Minibinder design against an RNase H type-1 domain-containing protein

Target sequence: MRAYTDGSNIKDEAYSFACVIVDEETDTVIHTMSVKYEDEHKALRNVAGEVKGAIYALSYALSNNYPAIEIRHDYTGVYHWAVKEWRAKQPLPIMYQQIYAGVSDKLEVTFTKVKAHTGDKYNEMADQLAKEALGLKK

Starting binder sequence: NPFDFNSKYGIENYTENELARKLFDFVFDRFSLLMKDVVEKFKKAKSKKEIKEANEAKDRVLEILASLQKEADQILEESREIKANQ

The two are predicted to dock like this:
Amino acid sequence: MRAYTDGSNIKDEAYSFACVIVDEETDTVIHTMSVKYEDEHKALRNVAGEVKGAIYALSYALSNNYPAIEIRHDYTGVYHWAVKEWRAKQPLPIMYQQIYAGVSDKLEVTFTKVKAHTGDKYNEMADQLAKEALGLKK
Amino acid sequence: NPFDFNSKYGIENYTENELARKLFDFVFDRFSLLMKDVVEKFKKAKSKKEIKEANEAKDRVLEILASLQKEADQILEESREIKANQ
């Protein structure tokens, strides 16, 4: 399966994530998730959304017994924290590192960085859903 | 469980965003709490037996997370179907 994740924010007041789950065989969207937050992680802005989106994608793959997942993202920290190339110093990235480490022997995870606004329809869908969760205009 | 996510009455009282947030917060908070315990077990594990016990605790936490996330996503999808038919 493939998951397209994105995070968005309104200053440091609110953030969101979206996750678009795609069936690779049929090239169809099989699930979407988007959530707005105003919790303590809002100081991380869109990074909080990027990390929560990645966590949701891992959780979805486990809950549906997928042996593998490709996470398509536009924020490098999702990869670098997972592989411990970046030291996590904030509670949310620390939790993400712990989750990834816990699942990595059950789930084959690959990361693909996609450039925003390059015409990938599922990446654009994830971006739109994250913004809509914040009440931002289409 | 302080949240009755199987209750149709509860589903209808939330906007889609409110429901999605409550469902994922429940899953995430449970995972964070249980994973903290697993991390402490790994920090203290020195013997082969203790390492095995830490891995078993991790596996149980992952099974709990998978089950909770599955149920949360089913509740969210049910809510979406109800609202699509209104």
């Amino acid at each position: 399966m493939r998951a397209y994740t994105d995070g968005s924010n309104i200053k440091d007041e609110a953030y969101s994530f979206a996750c678009v789950i795609v069936d690779e065989e049929t090239d169809t969207v099989i699930h979407t998730m988007s959530v707005k937050y105003e919790d303590e992680h809002k100081a991380l802005r869109n990074v909080a959304g990027e990390v929560k989106g990645a966590i949701y994608a891992l959780s979805y793959a486990l809950s549906n017994n997928y042996p593998a997942i490709e996470i398509r993202h536009d924020y490098t920290g999702v990869y670098h924290w997972a592989v411990k190339e970046w030291r996590a110093k904030q509670p949310l990235p620390i939790m993400y590192q712990q989750i990834y480490a816990g699942v990595s022997d059950k789930l084959e995870v690959t990361f693909t960085k996609v450039k925003a606004h390059t015409g990938d329809k599922y990446n654009e869908m994830a971006d739109q859903l994250a913004k809509e969760a914040l009440g931002l205009k289409k | 469980n302080p949240f009755d996510f199987n209750s149709k009455y509860g589903i209808e009282n939330y906007t889609e965003n409110e429901l999605a947030r409550k469902l994922f917060d429940f899953v995430f908070d449970r995972f964070s709490l249980l994973m903290k315990d697993v991390v402490e077990k790994f920090k203290k594990a020195k013997s082969k037996k203790e390492i095995k016990e830490a891995n078993e605790a991790k596996d149980r936490v992952l099974e709990i997370l998978a089950s909770l996330q599955k149920e949360a996503d089913q509740i969210l999808e049910e809510s979406r179907e109800i609202k699509a038919n209104q």

All structures and binding outcomes described here were computed, and none were measured.

Trial 1. S32L and D73I together caused a large decrease in predicted affinity. In the binder's first helix, Leu32 rested against target Met95 just as serine had. In its second helix, Asp73 had lain against target His31 and hydrogen-bonded to target Tyr56, whereas Ile73 only leaned on target Tyr60. Isoleucine's side chain cannot hydrogen-bond, which may explain some of the loss, although neither mutation was tested alone.

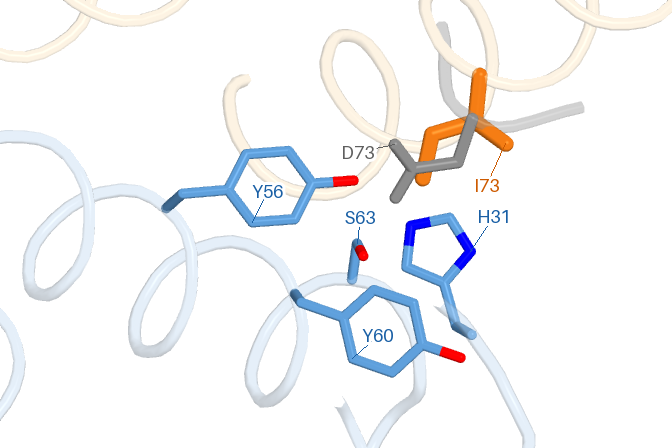
D73I is shown with the old side chain in gray, the new one in orange, and target His31, Tyr56, Tyr60 and Ser63 in blue. Here and below, any dashes link polar atoms that lie close in one sampled model; the discussion ignores those that don't recur across predictions.

Trial 2. With F28T, Q69G and D73E, the modelled interface deteriorated. Binder Phe28, in the first helix, had covered target Ile55, Leu92 and Met95, but the small threonine only grazed that hydrophobic patch. Gly69, in the second helix, gave up glutamine's hydrogen bond to target Ser59 and its packing against Tyr56. Glu73 found a new hydrogen bond to target Asn64, so the two shortened side chains were the likelier cause.

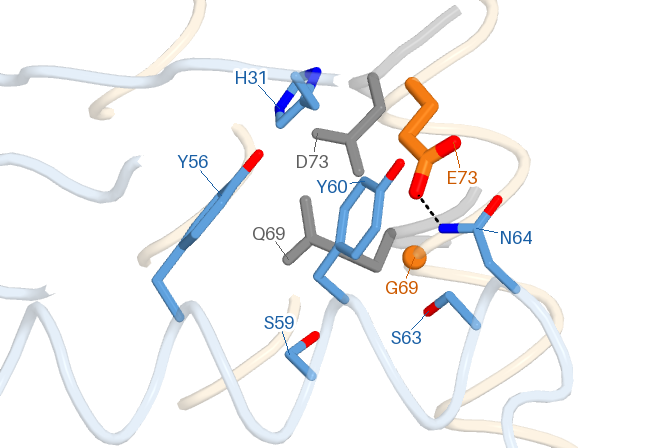
D73E and Q69G are shown with target His31, Tyr56, Ser59, Tyr60, Ser63 and Asn64.

Trial 3. The pair D25S and L76G was computed to be strongly unfavorable. Binder Asp25 had hydrogen-bonded to target Tyr37, and binder Leu76, late in the second helix, had rested on target Met33. Both partners lie in the target's strands. The variant could not be placed reliably, so its contacts are unknown. Shorter side chains may have failed to reach the strands, and glycine can also destabilize a helix.

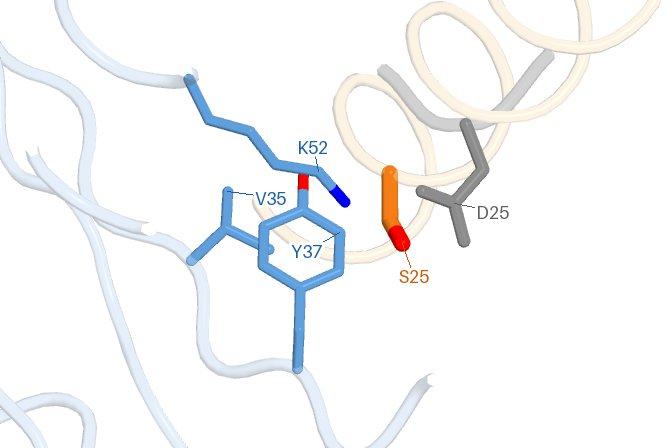
D25S is shown with target Val35, Tyr37 and Lys52.

Trial 4. Predicted affinity fell sharply with A66L and K70V, both in the binder's second helix. Ala66 had sat against target Leu62, while Lys70 had only brushed target Ser63 and Asn64. No dependable binding geometry emerged. Leucine may be too bulky where alanine already meets the target's helix, and the branched valine is a poorer helix former than lysine.

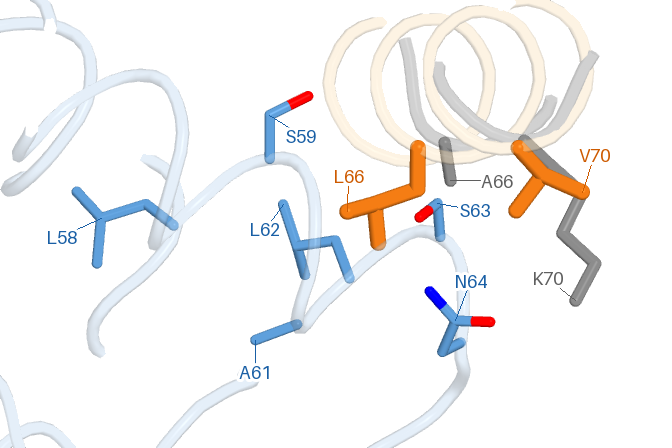
A66L and K70V, laid onto the parent's pose, are shown with target Leu58, Ser59, Ala61, Leu62, Ser63 and Asn64.

Trial 5. F24L with D73E left predicted affinity essentially unchanged. Leu24, in the binder's first helix, kept phenylalanine's contacts with target Phe17 and Tyr56, suggesting that an aliphatic side chain can serve between these rings. Glu73 hydrogen-bonded to both target His31 and Tyr56, while binder Asp25 lost its hold on target Tyr37. Gains and losses may have cancelled, and the starting design remained the parent sequence.

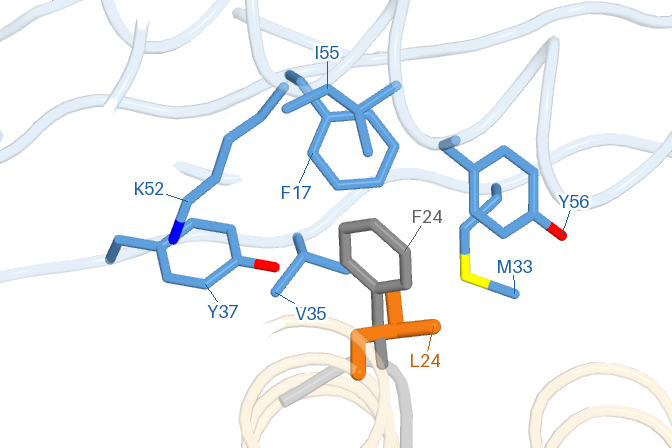
F24L is shown with target Phe17, Met33, Val35, Tyr37, Lys52, Ile55 and Tyr56.

Trial 6. The combination of V39L, L65A and D73E was expected to enhance affinity. In the binder's first helix, the longer Leu39 kept valine's contact with target Gln98 and also reached Ala101. Ala65 stayed clear of the target, which the second-helix leucine had scarcely reached anyway. Glu73 moved to lie against target Tyr60 and hydrogen-bond to Ser63. Added hydrophobic contact at position 39 plausibly helped, but no mutation was isolated. All three were carried forward as the new parent sequence, in which several unchanged residues also shifted partners.

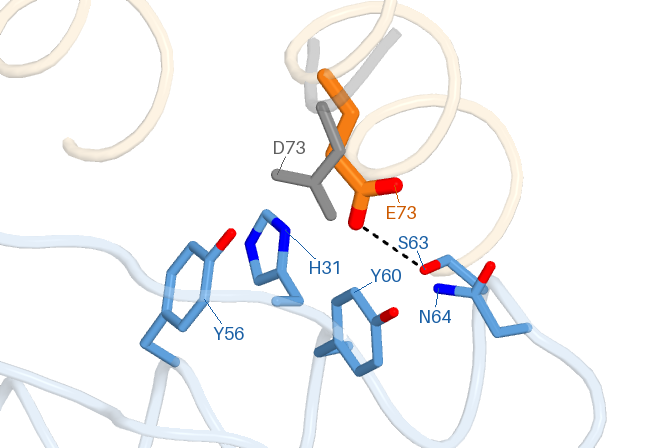
D73E is shown with target His31, Tyr56, Tyr60, Ser63 and Asn64.

Trial 7. Introducing F28L, F31L and L62R decreased predicted affinity. Binder Leu28 traded target Tyr56 for Met95. One turn along, Phe31 had spanned target Leu62, Ile99 and Val103, but Leu31 met only Ile99. In the binder's second helix, Arg62 kept leucine's contacts with target Val103 and Lys106, adding a salt bridge to Asp105 and a hydrogen bond to the Gly102 backbone. It also brought positive charge near Lys106, which, with the thinner hydrophobic packing, may have outweighed those bonds.

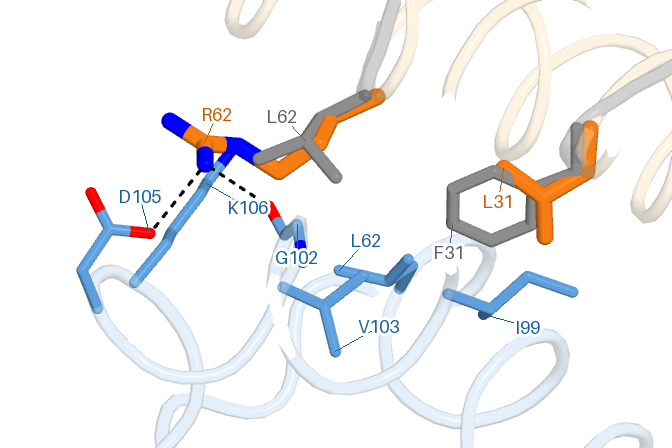
L62R and F31L are shown with target Leu62, Ile99, Gly102, Val103, Asp105 and Lys106.

Trial 8. N17S, D59A and L62F made the modelled interface deteriorate markedly. Binder Asn17 had hydrogen-bonded to the backbone of target Lys36, a strand contact that the shorter serine lost. Ala59 removed an acidic group that had been loosely near target Lys106. Binder Phe62 kept leucine's partners and added target Gly102, yet elsewhere binder Asp25 lost its bond to target Tyr37. The missing polar contacts may have mattered, or the larger ring may have disturbed the fit.

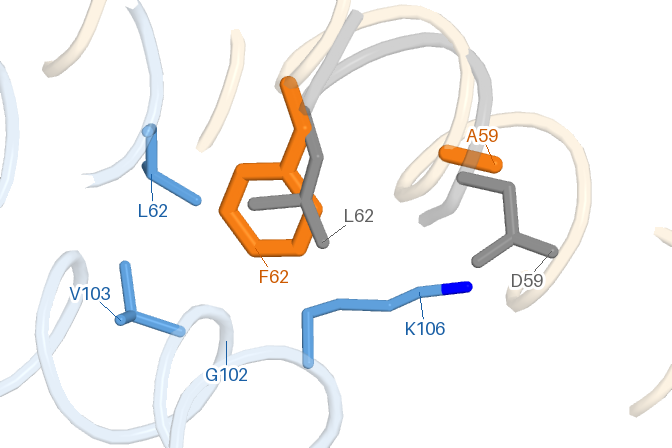
L62F and D59A are shown with target Leu62, Gly102, Val103 and Lys106.

Trial 9. F28Y and F31N were computed to be unfavorable. Binder Tyr28 stayed against target Ile55 and Tyr56, exchanging Lys52 for Met95. Asn31 retained target Ile99 but lost phenylalanine's contacts with Leu62 and Val103, and binder Met35 and Lys36 came away from target Gln98. A small amide probably covered this nonpolar surface poorly, though the added hydroxyl at position 28 could also have carried a cost.

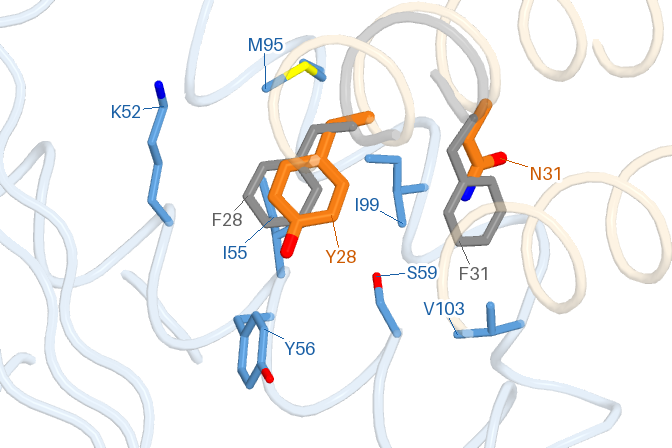
F28Y and F31N are shown with target Lys52, Ile55, Tyr56, Ser59, Met95, Ile99 and Val103.

Trial 10. Three mutations in the binder's second helix, L62H, Q69N and K70M, were expected to reduce affinity. His62 kept leucine's contacts and hydrogen-bonded to the backbone of target Gly102. The shorter Asn69 bonded to target Ser63 in place of Ser59, and Met70 lost the hydrogen bond that lysine made to target Asn64 in this parent. As with arginine, a new polar bond from position 62 did not secure a gain, perhaps because target Val103 suits a nonpolar neighbor.

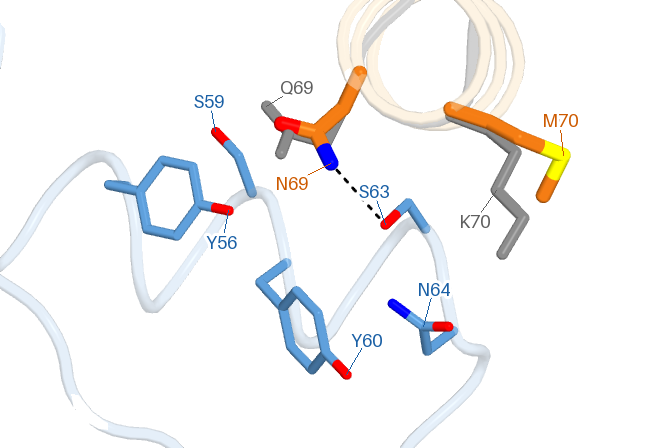
Q69N and K70M are shown with target Tyr56, Ser59, Tyr60, Ser63 and Asn64.

Trial 11. A large drop in predicted affinity followed M35E, K58R and A66N. Binder Met35 had lain across target Gln98 and Gly102, binder Lys58 had formed a salt bridge with target Asp105, and binder Ala66 had touched target Leu62. The variant's placement was too uncertain to read contacts from. Arginine preserves the charge, so burying glutamate at position 35 or crowding position 66 with an amide seemed more likely explanations.

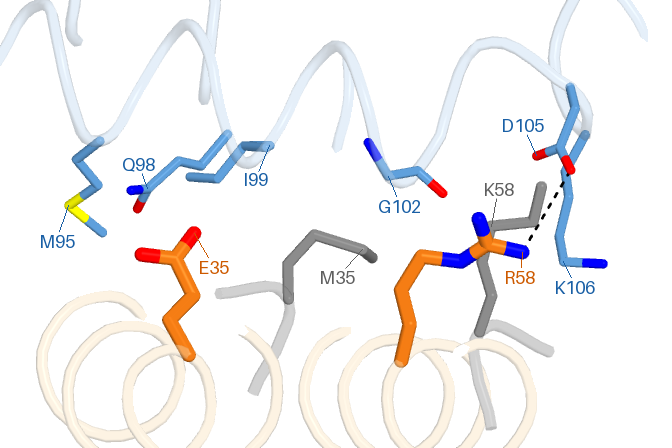
K58R and M35E are shown with target Met95, Gln98, Ile99, Gly102, Asp105 and Lys106.

Trial 12. Under F28Q and Q69W, the modelled interface deteriorated severely. Binder Gln28 held only target Ile55, giving up the phenyl ring's contacts with Lys52 and Tyr56. Trp69 lay against target Tyr56, Ser59 and Ser63 but lacked glutamine's hydrogen bond to Ser59. The pair put a polar group on a hydrophobic patch and a bulky ring beside small polar residues, and either mismatch could have contributed.

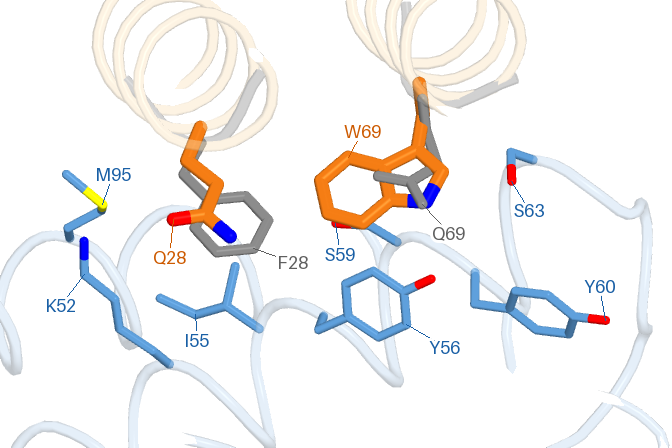
Q69W and F28Q are shown with target Lys52, Ile55, Tyr56, Ser59, Tyr60, Ser63 and Met95.

Trial 13. R21F, E73F and L76R were computed to be highly unfavorable. In the parent sequence, first-helix Arg21 lay against target Tyr37, Glu73 hydrogen-bonded to target Ser63, and Leu76 rested on target Met33. The prediction gave no trustworthy arrangement for the variant. Like isoleucine in trial 1, phenylalanine removed hydrogen bonding from position 73, while Arg76 put a charge where a hydrophobic contact had been.

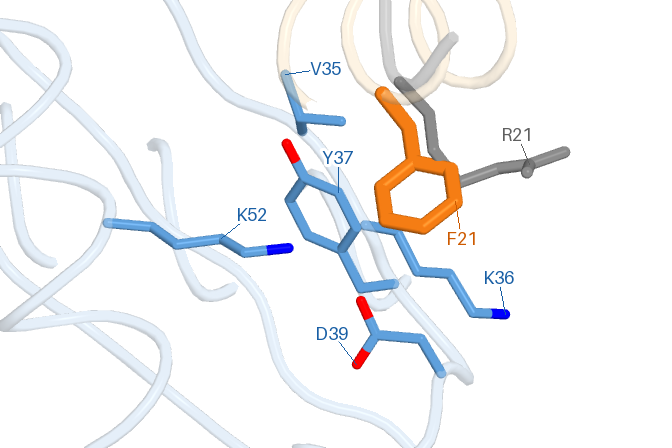
R21F, laid onto the parent's pose, is shown with target Val35, Lys36, Tyr37, Asp39 and Lys52.

Trial 14. Predicted affinity decreased steeply with N17K, D25A and F28L, all in the binder's first helix. How this variant would sit on the target was unresolved. Ala25 could supply neither aspartate's hydrogen bond to target Tyr37 nor its salt bridge to target Lys52, which may have outweighed any relief from repulsion by target Asp39. Lys17 replaced the amide bonded to target Lys36 with a like charge, and Leu28 offered target Ile55 and Tyr56 less surface than phenylalanine.

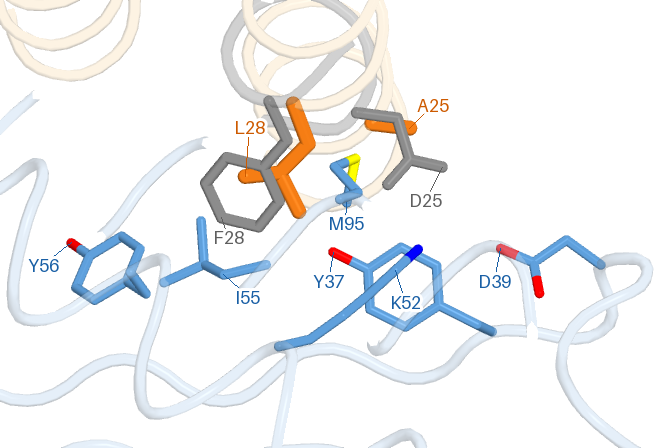
F28L and D25A are shown with target Tyr37, Asp39, Lys52, Ile55, Tyr56 and Met95.

Trial 15. With F28L, F31R and K58N, predicted affinity stayed about level, and the parent sequence was retained. Binder Leu28 only skimmed the target, Arg31 kept just target Ile99, and Asn58 exchanged lysine's salt bridge to target Asp105 for a hydrogen bond to the Gly102 backbone. These contacts did not explain the tolerance. The result suggested that neither phenylalanine was indispensable, and that the losses in trials 7 and 14 owed something to the mutations accompanying F28L.

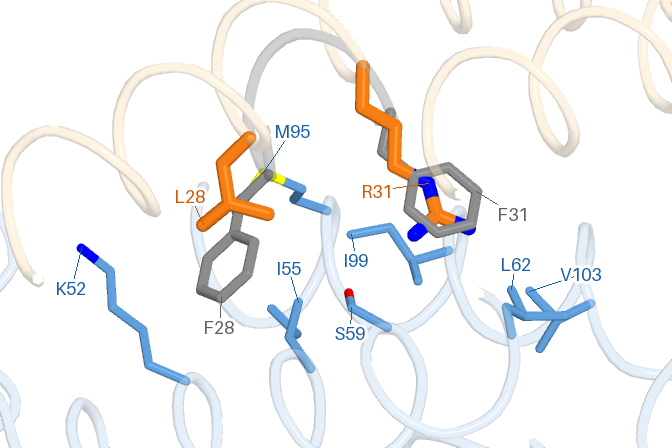
F28L and F31R are shown with target Lys52, Ile55, Ser59, Leu62, Met95, Ile99 and Val103.

Trial 16. S7P and D29N were computed to be roughly neutral and were not kept. Binder position 7 lies in a loop and had no lasting contact with the target as either serine or proline. First-helix Asn29 was only marginally in touch with target Met95, like the aspartate before it. Both sites were apparently too peripheral to matter much.

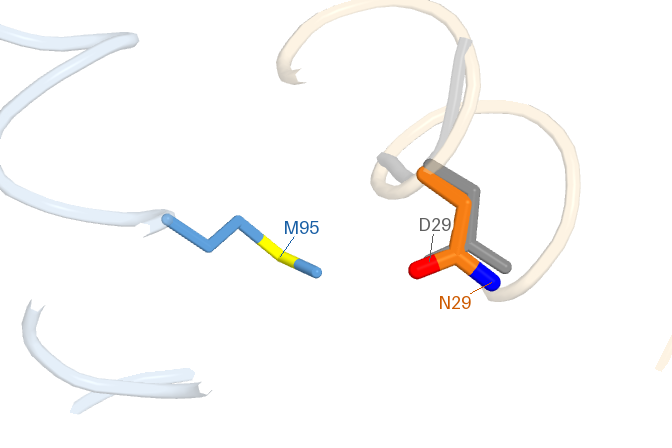
D29N is shown with target Met95.

Trial 17. S32G with S79Q increased predicted affinity, and both mutations were kept. Binder Ser32 had rested against target Met95 and Ile99 and hydrogen-bonded to Gln98, whereas Gly32 only brushed them. Second-helix position 79 stayed off the target before and after. Elsewhere, binder Arg21 gained contact with target Val35, and Glu73 a hydrogen bond to target His31. The mutated residues' own contacts did not explain the gain. Glycine may have let the helix settle better, consistent with the loss that accompanied Leu32, or glutamine may have steadied the second helix.

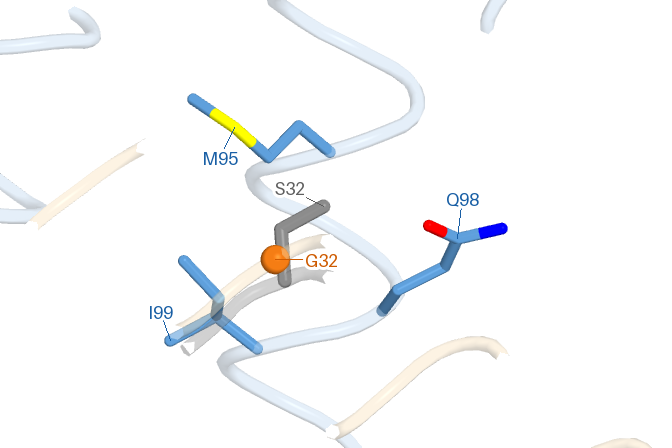
S32G is shown with target Met95, Gln98 and Ile99.

The best design overall came from trial 17 and carried S32G, V39L, L65A, D73E and S79Q. Its interface was confidently modelled, and it was expected to bind better than the starting design.

Final binder sequence: NPFDFNSKYGIENYTENELARKLFDFVFDRFGLLMKDVLEKFKKAKSKKEIKEANEAKDRVLEIAASLQKEAEQILEEQREIKANQ

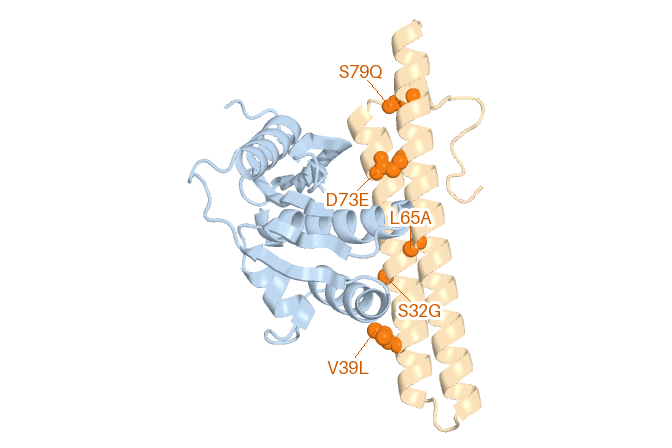
The final complex is shown with the target in pale blue, the binder in pale orange, and side chains that differ from the start as orange spheres.

Against this target, the predictions favored a hydrophobic center bordered by polar contacts, though mutations always came in groups and each preference is an inference. Binder Phe24, Phe28 and Phe31 covered target Met33, Ile55, Tyr56, Leu62, Ile99 and Val103, with leucine tolerated at 24 and the Leu28 and Arg31 pair tolerated in one variant. Binder Met35, Leu39 and Leu62 lined the target helix from Gln98 to Lys106, and Leu76 rested on target Met33. Small residues were favored at binder positions 32 and 66.

Among polar residues, the predictions favored binder Asn17 for the backbone of target Lys36, Asp25 for target Tyr37 and Lys52, Gln69 for target Ser59, and an acidic residue at 73 for target His31 and Tyr56. The salt bridge from binder Lys58 to target Asp105 appeared replaceable. Changes to avoid, judging by the unfavorable variants, were enlarging binder positions 32 or 66, shortening Asp25, making position 73 hydrophobic, putting small or polar residues at 28, and replacing Asn17, Leu62, Gln69 or Leu76.